How does a protein grip a helical surface where acidic side chains sit among leucines? The glutamates need water or hydrogen-bond partners, while the leucines favor nonpolar cover, so a binder must satisfy both within a small space. Here a nanobody faces such a site on a bacterial four helix bundle protein.

Target sequence: MQDFRNLQVWQLSHELTLEIYRQTKTFPVDERYGLTSQLRRAAVSIESNLAEGCGRGSDPDFARFVQVALGSAAEVDCQLLIARDLEFLPGNIYDQLQSELQRAKKMLNSLLRTLRNKGQ

Starting nanobody: QVQLQESGGGLVQAGGSLRLSCAASGHTSSIGATGWFRQAPGKEREFVGAISKSVGLTSYADSVKDRFTISRDNAKNTVYLEMNNLKPEDTAVYYCAAARSYLPGVTSASNFDYWGQGTQVTVSS

Predicted structure:
Amino acid sequence: MQDFRNLQVWQLSHELTLEIYRQTKTFPVDERYGLTSQLRRAAVSIESNLAEGCGRGSDPDFARFVQVALGSAAEVDCQLLIARDLEFLPGNIYDQLQSELQRAKKMLNSLLRTLRNKGQ
Amino acid sequence: QVQLQESGGGLVQAGGSLRLSCAASGHTSSIGATGWFRQAPGKEREFVGAISKSVGLTSYADSVKDRFTISRDNAKNTVYLEMNNLKPEDTAVYYCAAARSYLPGVTSASNFDYWGQGTQVTVSS
């Protein structure tokens, strides 16, 4: 089993999660159980699936969790756009988060490709 | 509410090494990242590198990334900049800065809320 703390993509995802929690603190209270909750859950899901995948004993199992993490990253992508267009999130902050999320997605895709190639 | 104190600056020969320290005091729980900036005479302040407090995620400016290493000691609230293979163009005042959060692509000085006084590094040829 690998320690997820050593994965660069997990490290980036963790920092993204922390920033999303910080930024969503200023979202309207009416969104506590709406967009705020959904965005935080999706962000946590990225790093949680990476951690769970590391706890598995095989590359095919790890790859399945990486694919779930990619799905969660797409969910964050969508929800950040909603937050910007509703003016909950300043445009410059959205740009920063979106850019780092795309970096994380590229790293997830690269990891998935590596795990699938080694599994062959 | 946060105070940053740099130390370790000085004069060094080209090819040499130097280690800077940045000690934080005050309301240090608000710090999510510590970065290093430098300003040479007549130039704008430029990003050198940064480290996140939570997981130690680092990033570096391209000009230094194979020569400089940032590390931290969270128990001492201290961040270090280890500079190796120093060149005359590394001569500058080096500033420690702190931010509430850190993402590797965010390198603008405007994202850092607290600043140290600076320490002079001079690399002679």

Every structure and binding outcome here is computed, not measured. Residues are numbered sequentially along each chain, not by an antibody scheme. Each round alters the incumbent, the best design so far, which initially meets the target through its CDR2 and CDR3 loops.

## Round 1: L57I

Binder L57, in CDR2, rests against target Q11, L12 and E15. With isoleucine there, the nanobody is predicted to bind far more weakly, and no reliable complex emerges. The two side chains are the same size, so shape probably matters: isoleucine branches closer to the backbone. Leucine stays.

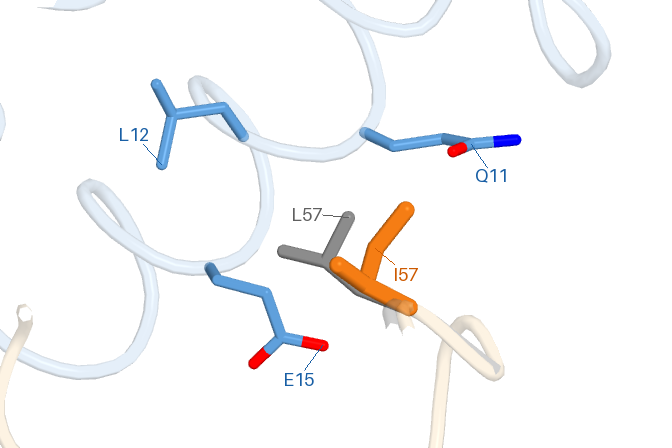
L57I overlaid on the earlier pose near target Q11, L12 and E15, with the old side chain gray, the new one orange and target residues blue. Throughout, dashed lines are the polar contacts of just the one model drawn; only those that persist from model to model count as bonds in the text.

## Round 2: S101N

In CDR3, binder S101 hydrogen-bonds to target E19 and R22. Asparagine greatly reduces predicted binding and is discarded. The variant cannot be placed with confidence, but the longer amide may not fit where a hydroxyl does.

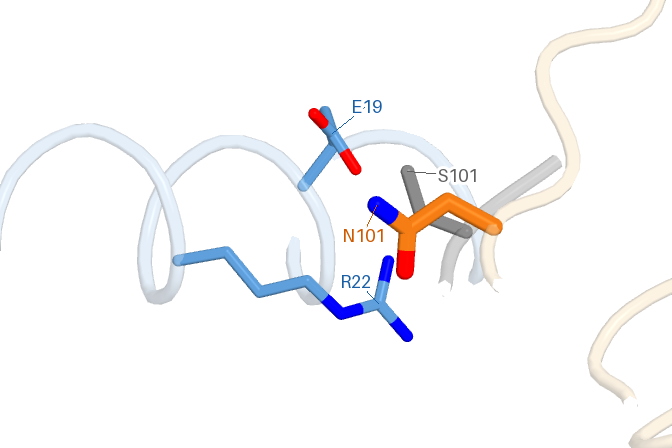
S101N beside target E19 and R22.

## Round 3: S54L and Y102R

Binder S54 hydrogen-bonds to target H14, while Y102 only grazes target E15. The predicted effect of replacing both is strongly negative, so the starting design stands. Without a trustworthy structure, the blame cannot be divided.

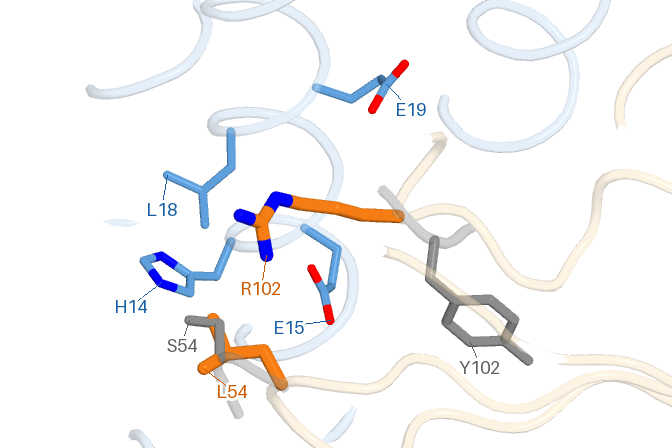
S54L and Y102R with target H14, E15, L18 and E19.

## Round 4: K53R, V55T and S101G

Binder K53 has no lasting contact, V55 lies against target W10, Q11, H14 and E15, and S101 bonds to target E19 and R22. Together the changes improve predicted binding, giving a new incumbent.

R53 remains uninvolved, and G101 hardly reaches serine's former partners. T55 keeps contact with target Q11 and H14 and hydrogen-bonds to E15. Binder S54 switches its bond from H14 to E15, and Y102 replaces L57 in packing against that glutamate. Surrounding a carboxylate with hydroxyls is plausible chemistry, but no single change can take the credit.

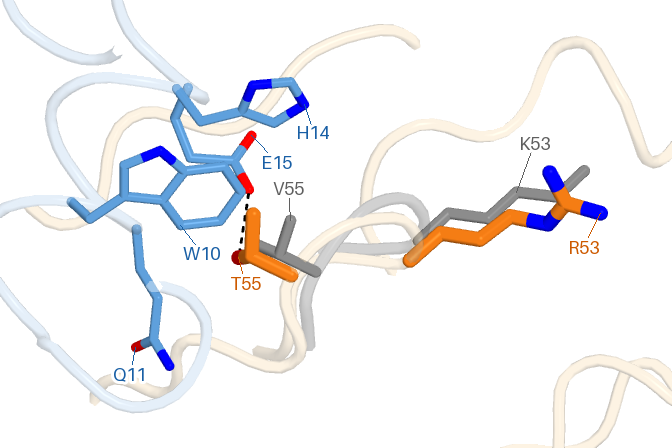
V55T and K53R with target W10, Q11, H14 and E15.

## Round 5: Y102W

Binder Y102 now leans on target E15. The tryptophan variant is predicted to bind much more tightly and becomes the incumbent. W102 itself only brushes target E15 and E19, while binder P104 gains contact with target E100. These contacts hardly explain so large a gain; perhaps the bigger ring steadies CDR3.

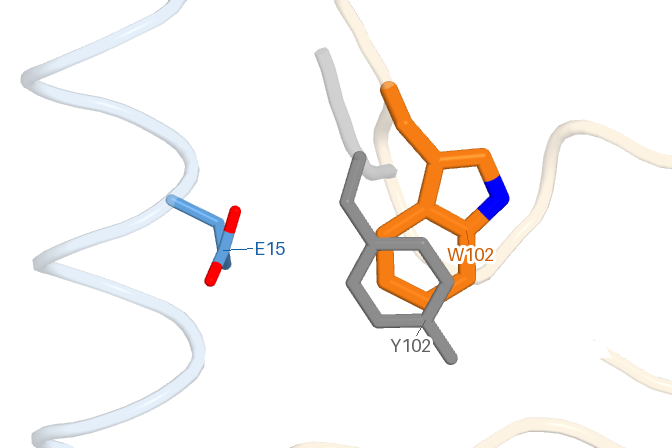
Y102W beside target E15.

## Round 6: G101V, P104T and G105I

Binder G101 skims target E19 and R22, P104 sits against target L12 and E100, and the G105 backbone hydrogen-bonds to E100. The triple variant is a far poorer predicted binder, with no dependable placement, and is dropped. Glycine and proline have unusual backbone preferences, so replacing all three may reshape the loop.

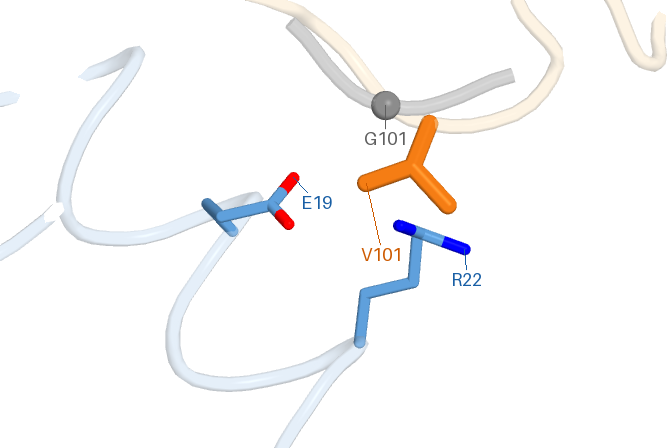
G101V overlaid on the earlier pose near target E19 and R22.

## Round 7: S52K, T55H and W102R

Binder S52 and T55 both hydrogen-bond to target E15, which W102 lightly touches. Predicted binding falls sharply, and the incumbent holds. No convincing complex forms in the model. Positive charge might seem suited to an acidic site, but larger side chains probably cannot reproduce the close hydroxyl bonds.

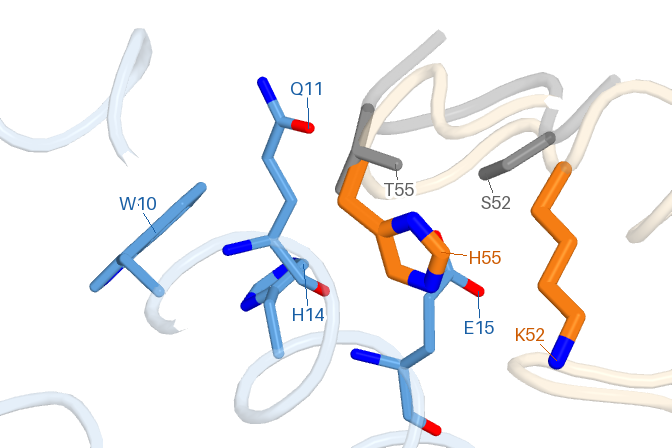
T55H and S52K overlaid on the earlier pose near target W10, Q11, H14 and E15.

## Round 8: T55I, G101S and P104L

Binder T55 bonds to target E15, G101 grazes target E19 and R22, and P104 contacts target L12 and E100. The set is predicted to impair binding severely and is rejected.

I55 meets target W10, Q11 and H14, and S101 bonds to target E19. L104 lies against target E19, I93 and Q96, away from proline's partners. Binder S52 also loses its bond to E15, and L57 its contact with L12, suggesting that the disturbance spreads across the interface.

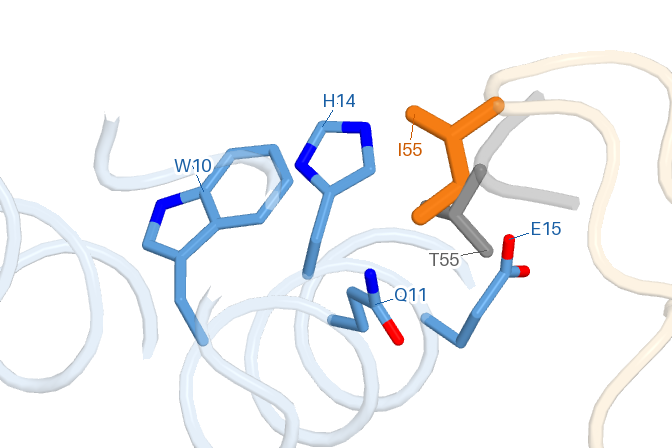
T55I with target W10, Q11, H14 and E15.

## Round 9: S54R and G105E

Binder S54 bonds to target E15, and the G105 backbone to target E100. Predicted binding is greatly reduced, so neither change is kept. The bound arrangement is uncertain, though a new carboxylate near E100 could be repelled.

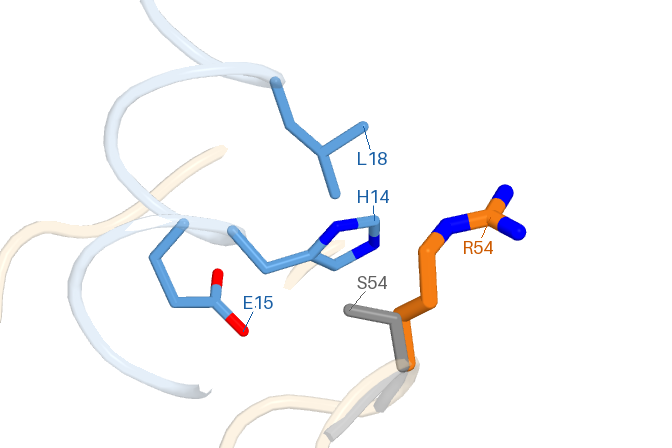
S54R overlaid on the earlier pose near target H14, E15 and L18.

## Round 10: S54L

Leucine, now on its own, replaces the binder serine that bonds to target E15. The predicted effect is negative, and serine stays. L54 makes only glancing contact with target L18, and binder L103 loses touch with target Q96. A hydrogen bond appears to have been traded for very little packing.

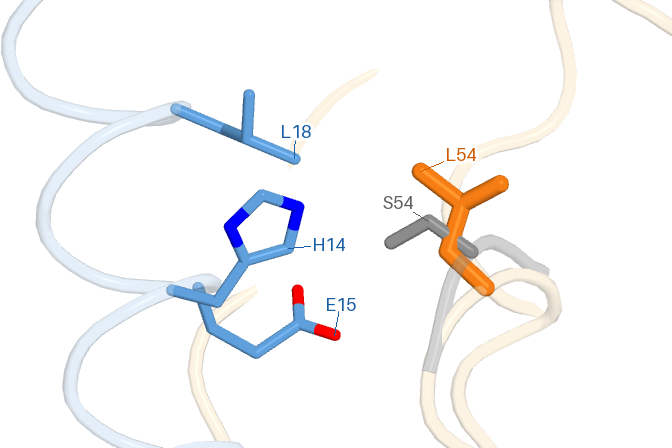
S54L with target H14, E15 and L18.

## Round 11: T55V

This change restores valine where binder T55 contacts target Q11 and H14 and bonds to E15. Predicted binding is essentially unchanged, and the incumbent keeps threonine.

V55 nestles against target W10, Q11, H14 and E15, while binder S54 turns its bond back to H14. The two arrangements seem equivalent, which suggests that the gain in round 4 owes more to S101G or K53R.

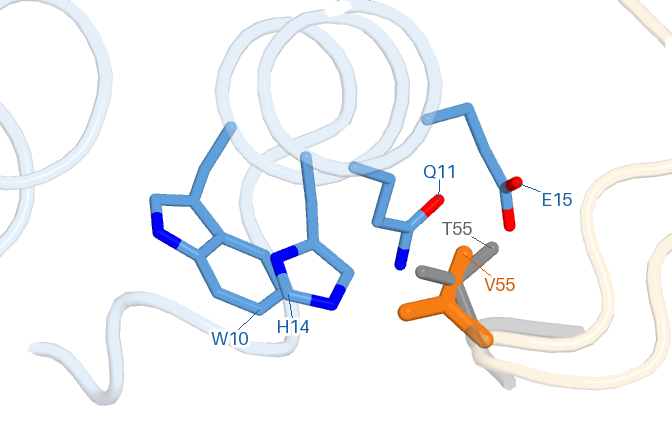
T55V with target W10, Q11, H14 and E15.

## Round 12: L57H and V106T

Binder L57 covers target Q11 and L12, and V106 just reaches target Q96. This more polar pair is predicted to bind far more weakly and is set aside. No reliable structure results, but the outcome agrees with round 1 in suggesting that position 57 prefers leucine.

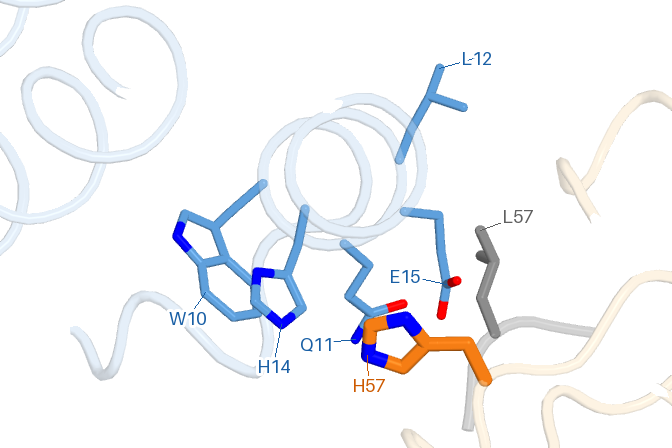
L57H with target W10, Q11, L12, H14 and E15.

## Round 13: S54K and G105N

The binder's S54 and G105 hydrogen-bond to target E15 and E100, respectively. Replacing them gives a much poorer predicted binder, and the incumbent remains. With no clear docking geometry, the loss of either the hydroxyl or glycine's flexibility could be responsible.

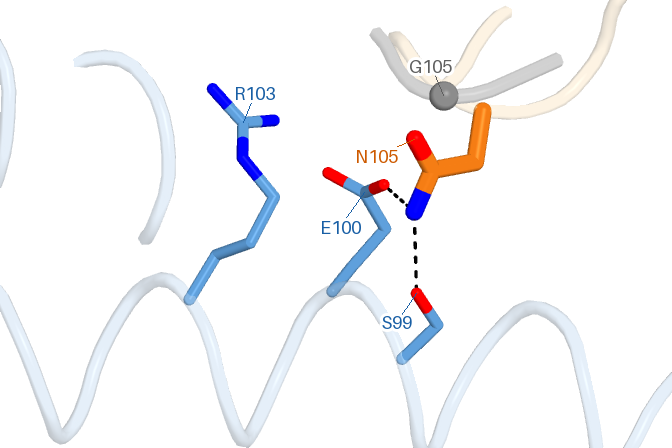
G105N near target S99, E100 and R103.

## Round 14: S54I, R100L and G101S

Binder S54 bonds to target E15, binder R100 sits near the likewise positive target R22, and G101 skims target E19 and R22. The predicted effect is strongly negative, and all three changes are discarded.

I54 finds no stable partner, L100 grazes R22, and S101 bonds to E19. Binder L103 and P104 lose contact with target Q96 and E100, respectively. Any relief from charge repulsion is apparently outweighed.

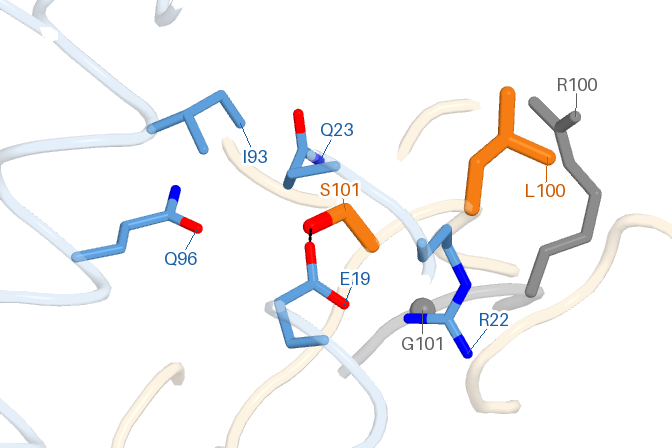
G101S and R100L with target E19, R22, Q23, I93 and Q96.

## Round 15: R100K and V106F

Binder R100 is still close to target R22, and V106 scarcely meets target Q96. The pair is predicted to improve binding and is carried forward.

K100 only brushes R22, while F106 lies against target E19 and Q96, although binder L103 gives up contact with target Q96 and L97. The ring may cover surface that valine cannot reach, and lysine, though still positive, may ease repulsion. Neither change is tested alone.

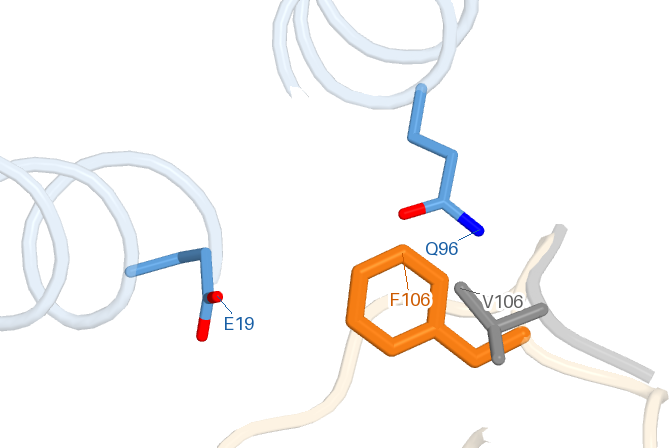
V106F beside target E19 and Q96.

## Round 16: G105R

Binder G105 holds target E100 through its backbone. Arginine reduces predicted binding, so glycine stays. R105 keeps the backbone bond, lies against E100 and adds a hydrogen bond to target S99, but it also approaches the positive target R103. Repulsion or lost backbone freedom may cost more than the added contacts return.

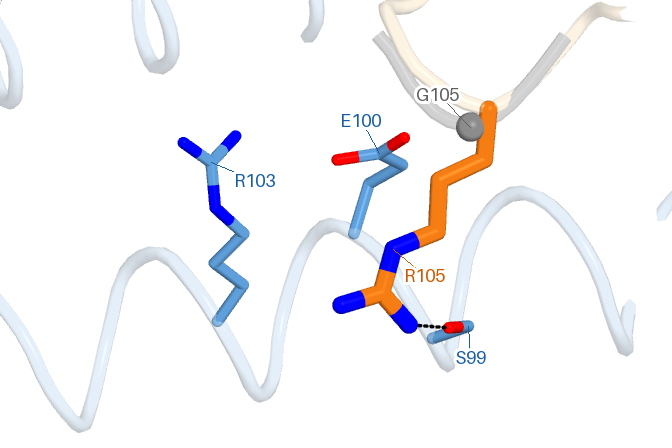
G105R with target S99, E100 and R103.

## Round 17: G101Y, L103F and G105N

Binder L103 nestles among target E15, L16, E19 and E100, with G101 grazing target E19 and R22 and G105 bonded to E100. Enlarging all three is predicted to impair binding greatly, and the incumbent stands. No credible complex emerges, possibly because CDR3 becomes too bulky to seat.

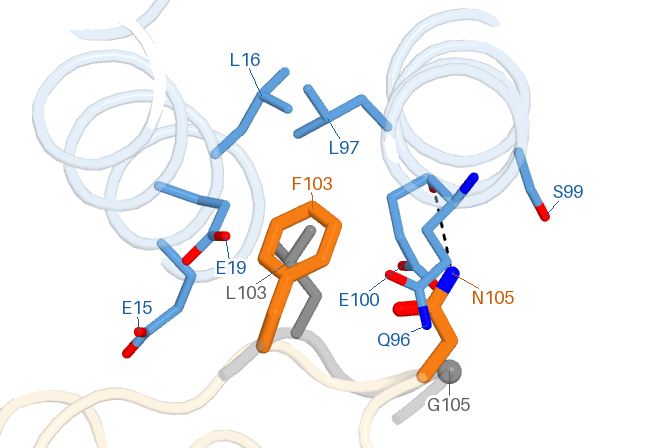
L103F and G105N with target E15, L16, E19, Q96, L97, S99 and E100.

## What the predictions favor

The best design comes from round 15 and carries K53R, V55T, R100K, S101G, Y102W and V106F. It is predicted to bind much more tightly than the starting nanobody, with a confidently modelled interface.

Final sequence: QVQLQESGGGLVQAGGSLRLSCAASGHTSSIGATGWFRQAPGKEREFVGAISRSTGLTSYADSVKDRFTISRDNAKNTVYLEMNNLKPEDTAVYYCAAAKGWLPGFTSASNFDYWGQGTQVTVSS

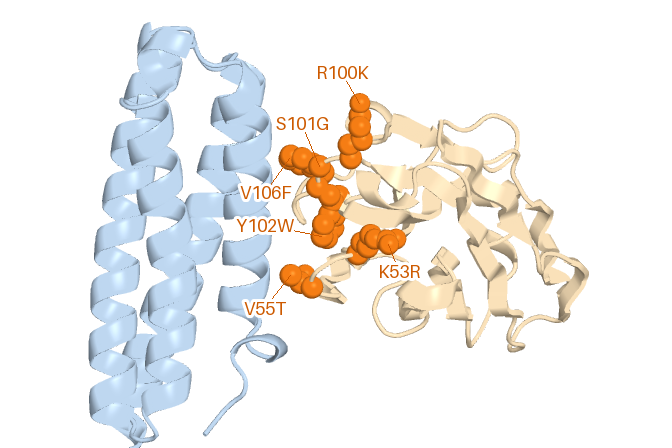
The final complex, with the target pale blue, the binder pale orange and side chains that differ from the start as orange spheres.

In CDR2, the predictions favor small hydrogen-bond donors around target E15, namely binder S52 and S54, with threonine or valine serving about equally at 55. Leucine is preferred at 57, against target Q11 and L12.

In CDR3, binder L103 covers target L16 and the neighboring glutamates, P104 meets target L12, and the G105 backbone bonds to target E100. Tryptophan at 102 gives the clearest single predicted gain despite little direct contact. Glycine at 101, lysine at 100 and phenylalanine at 106 are favored too, though only as parts of combined changes.

The predictions disfavor large side chains at binder position 54, anything bigger than serine at 101, and every tested replacement of L57 or G105, although much of that evidence comes from grouped changes. Adding positive charge at the interface never improves predicted binding here, acidic as the site is. This target appears to want short hydroxyls and backbone bonds at its glutamates, with closely fitted nonpolar side chains between them.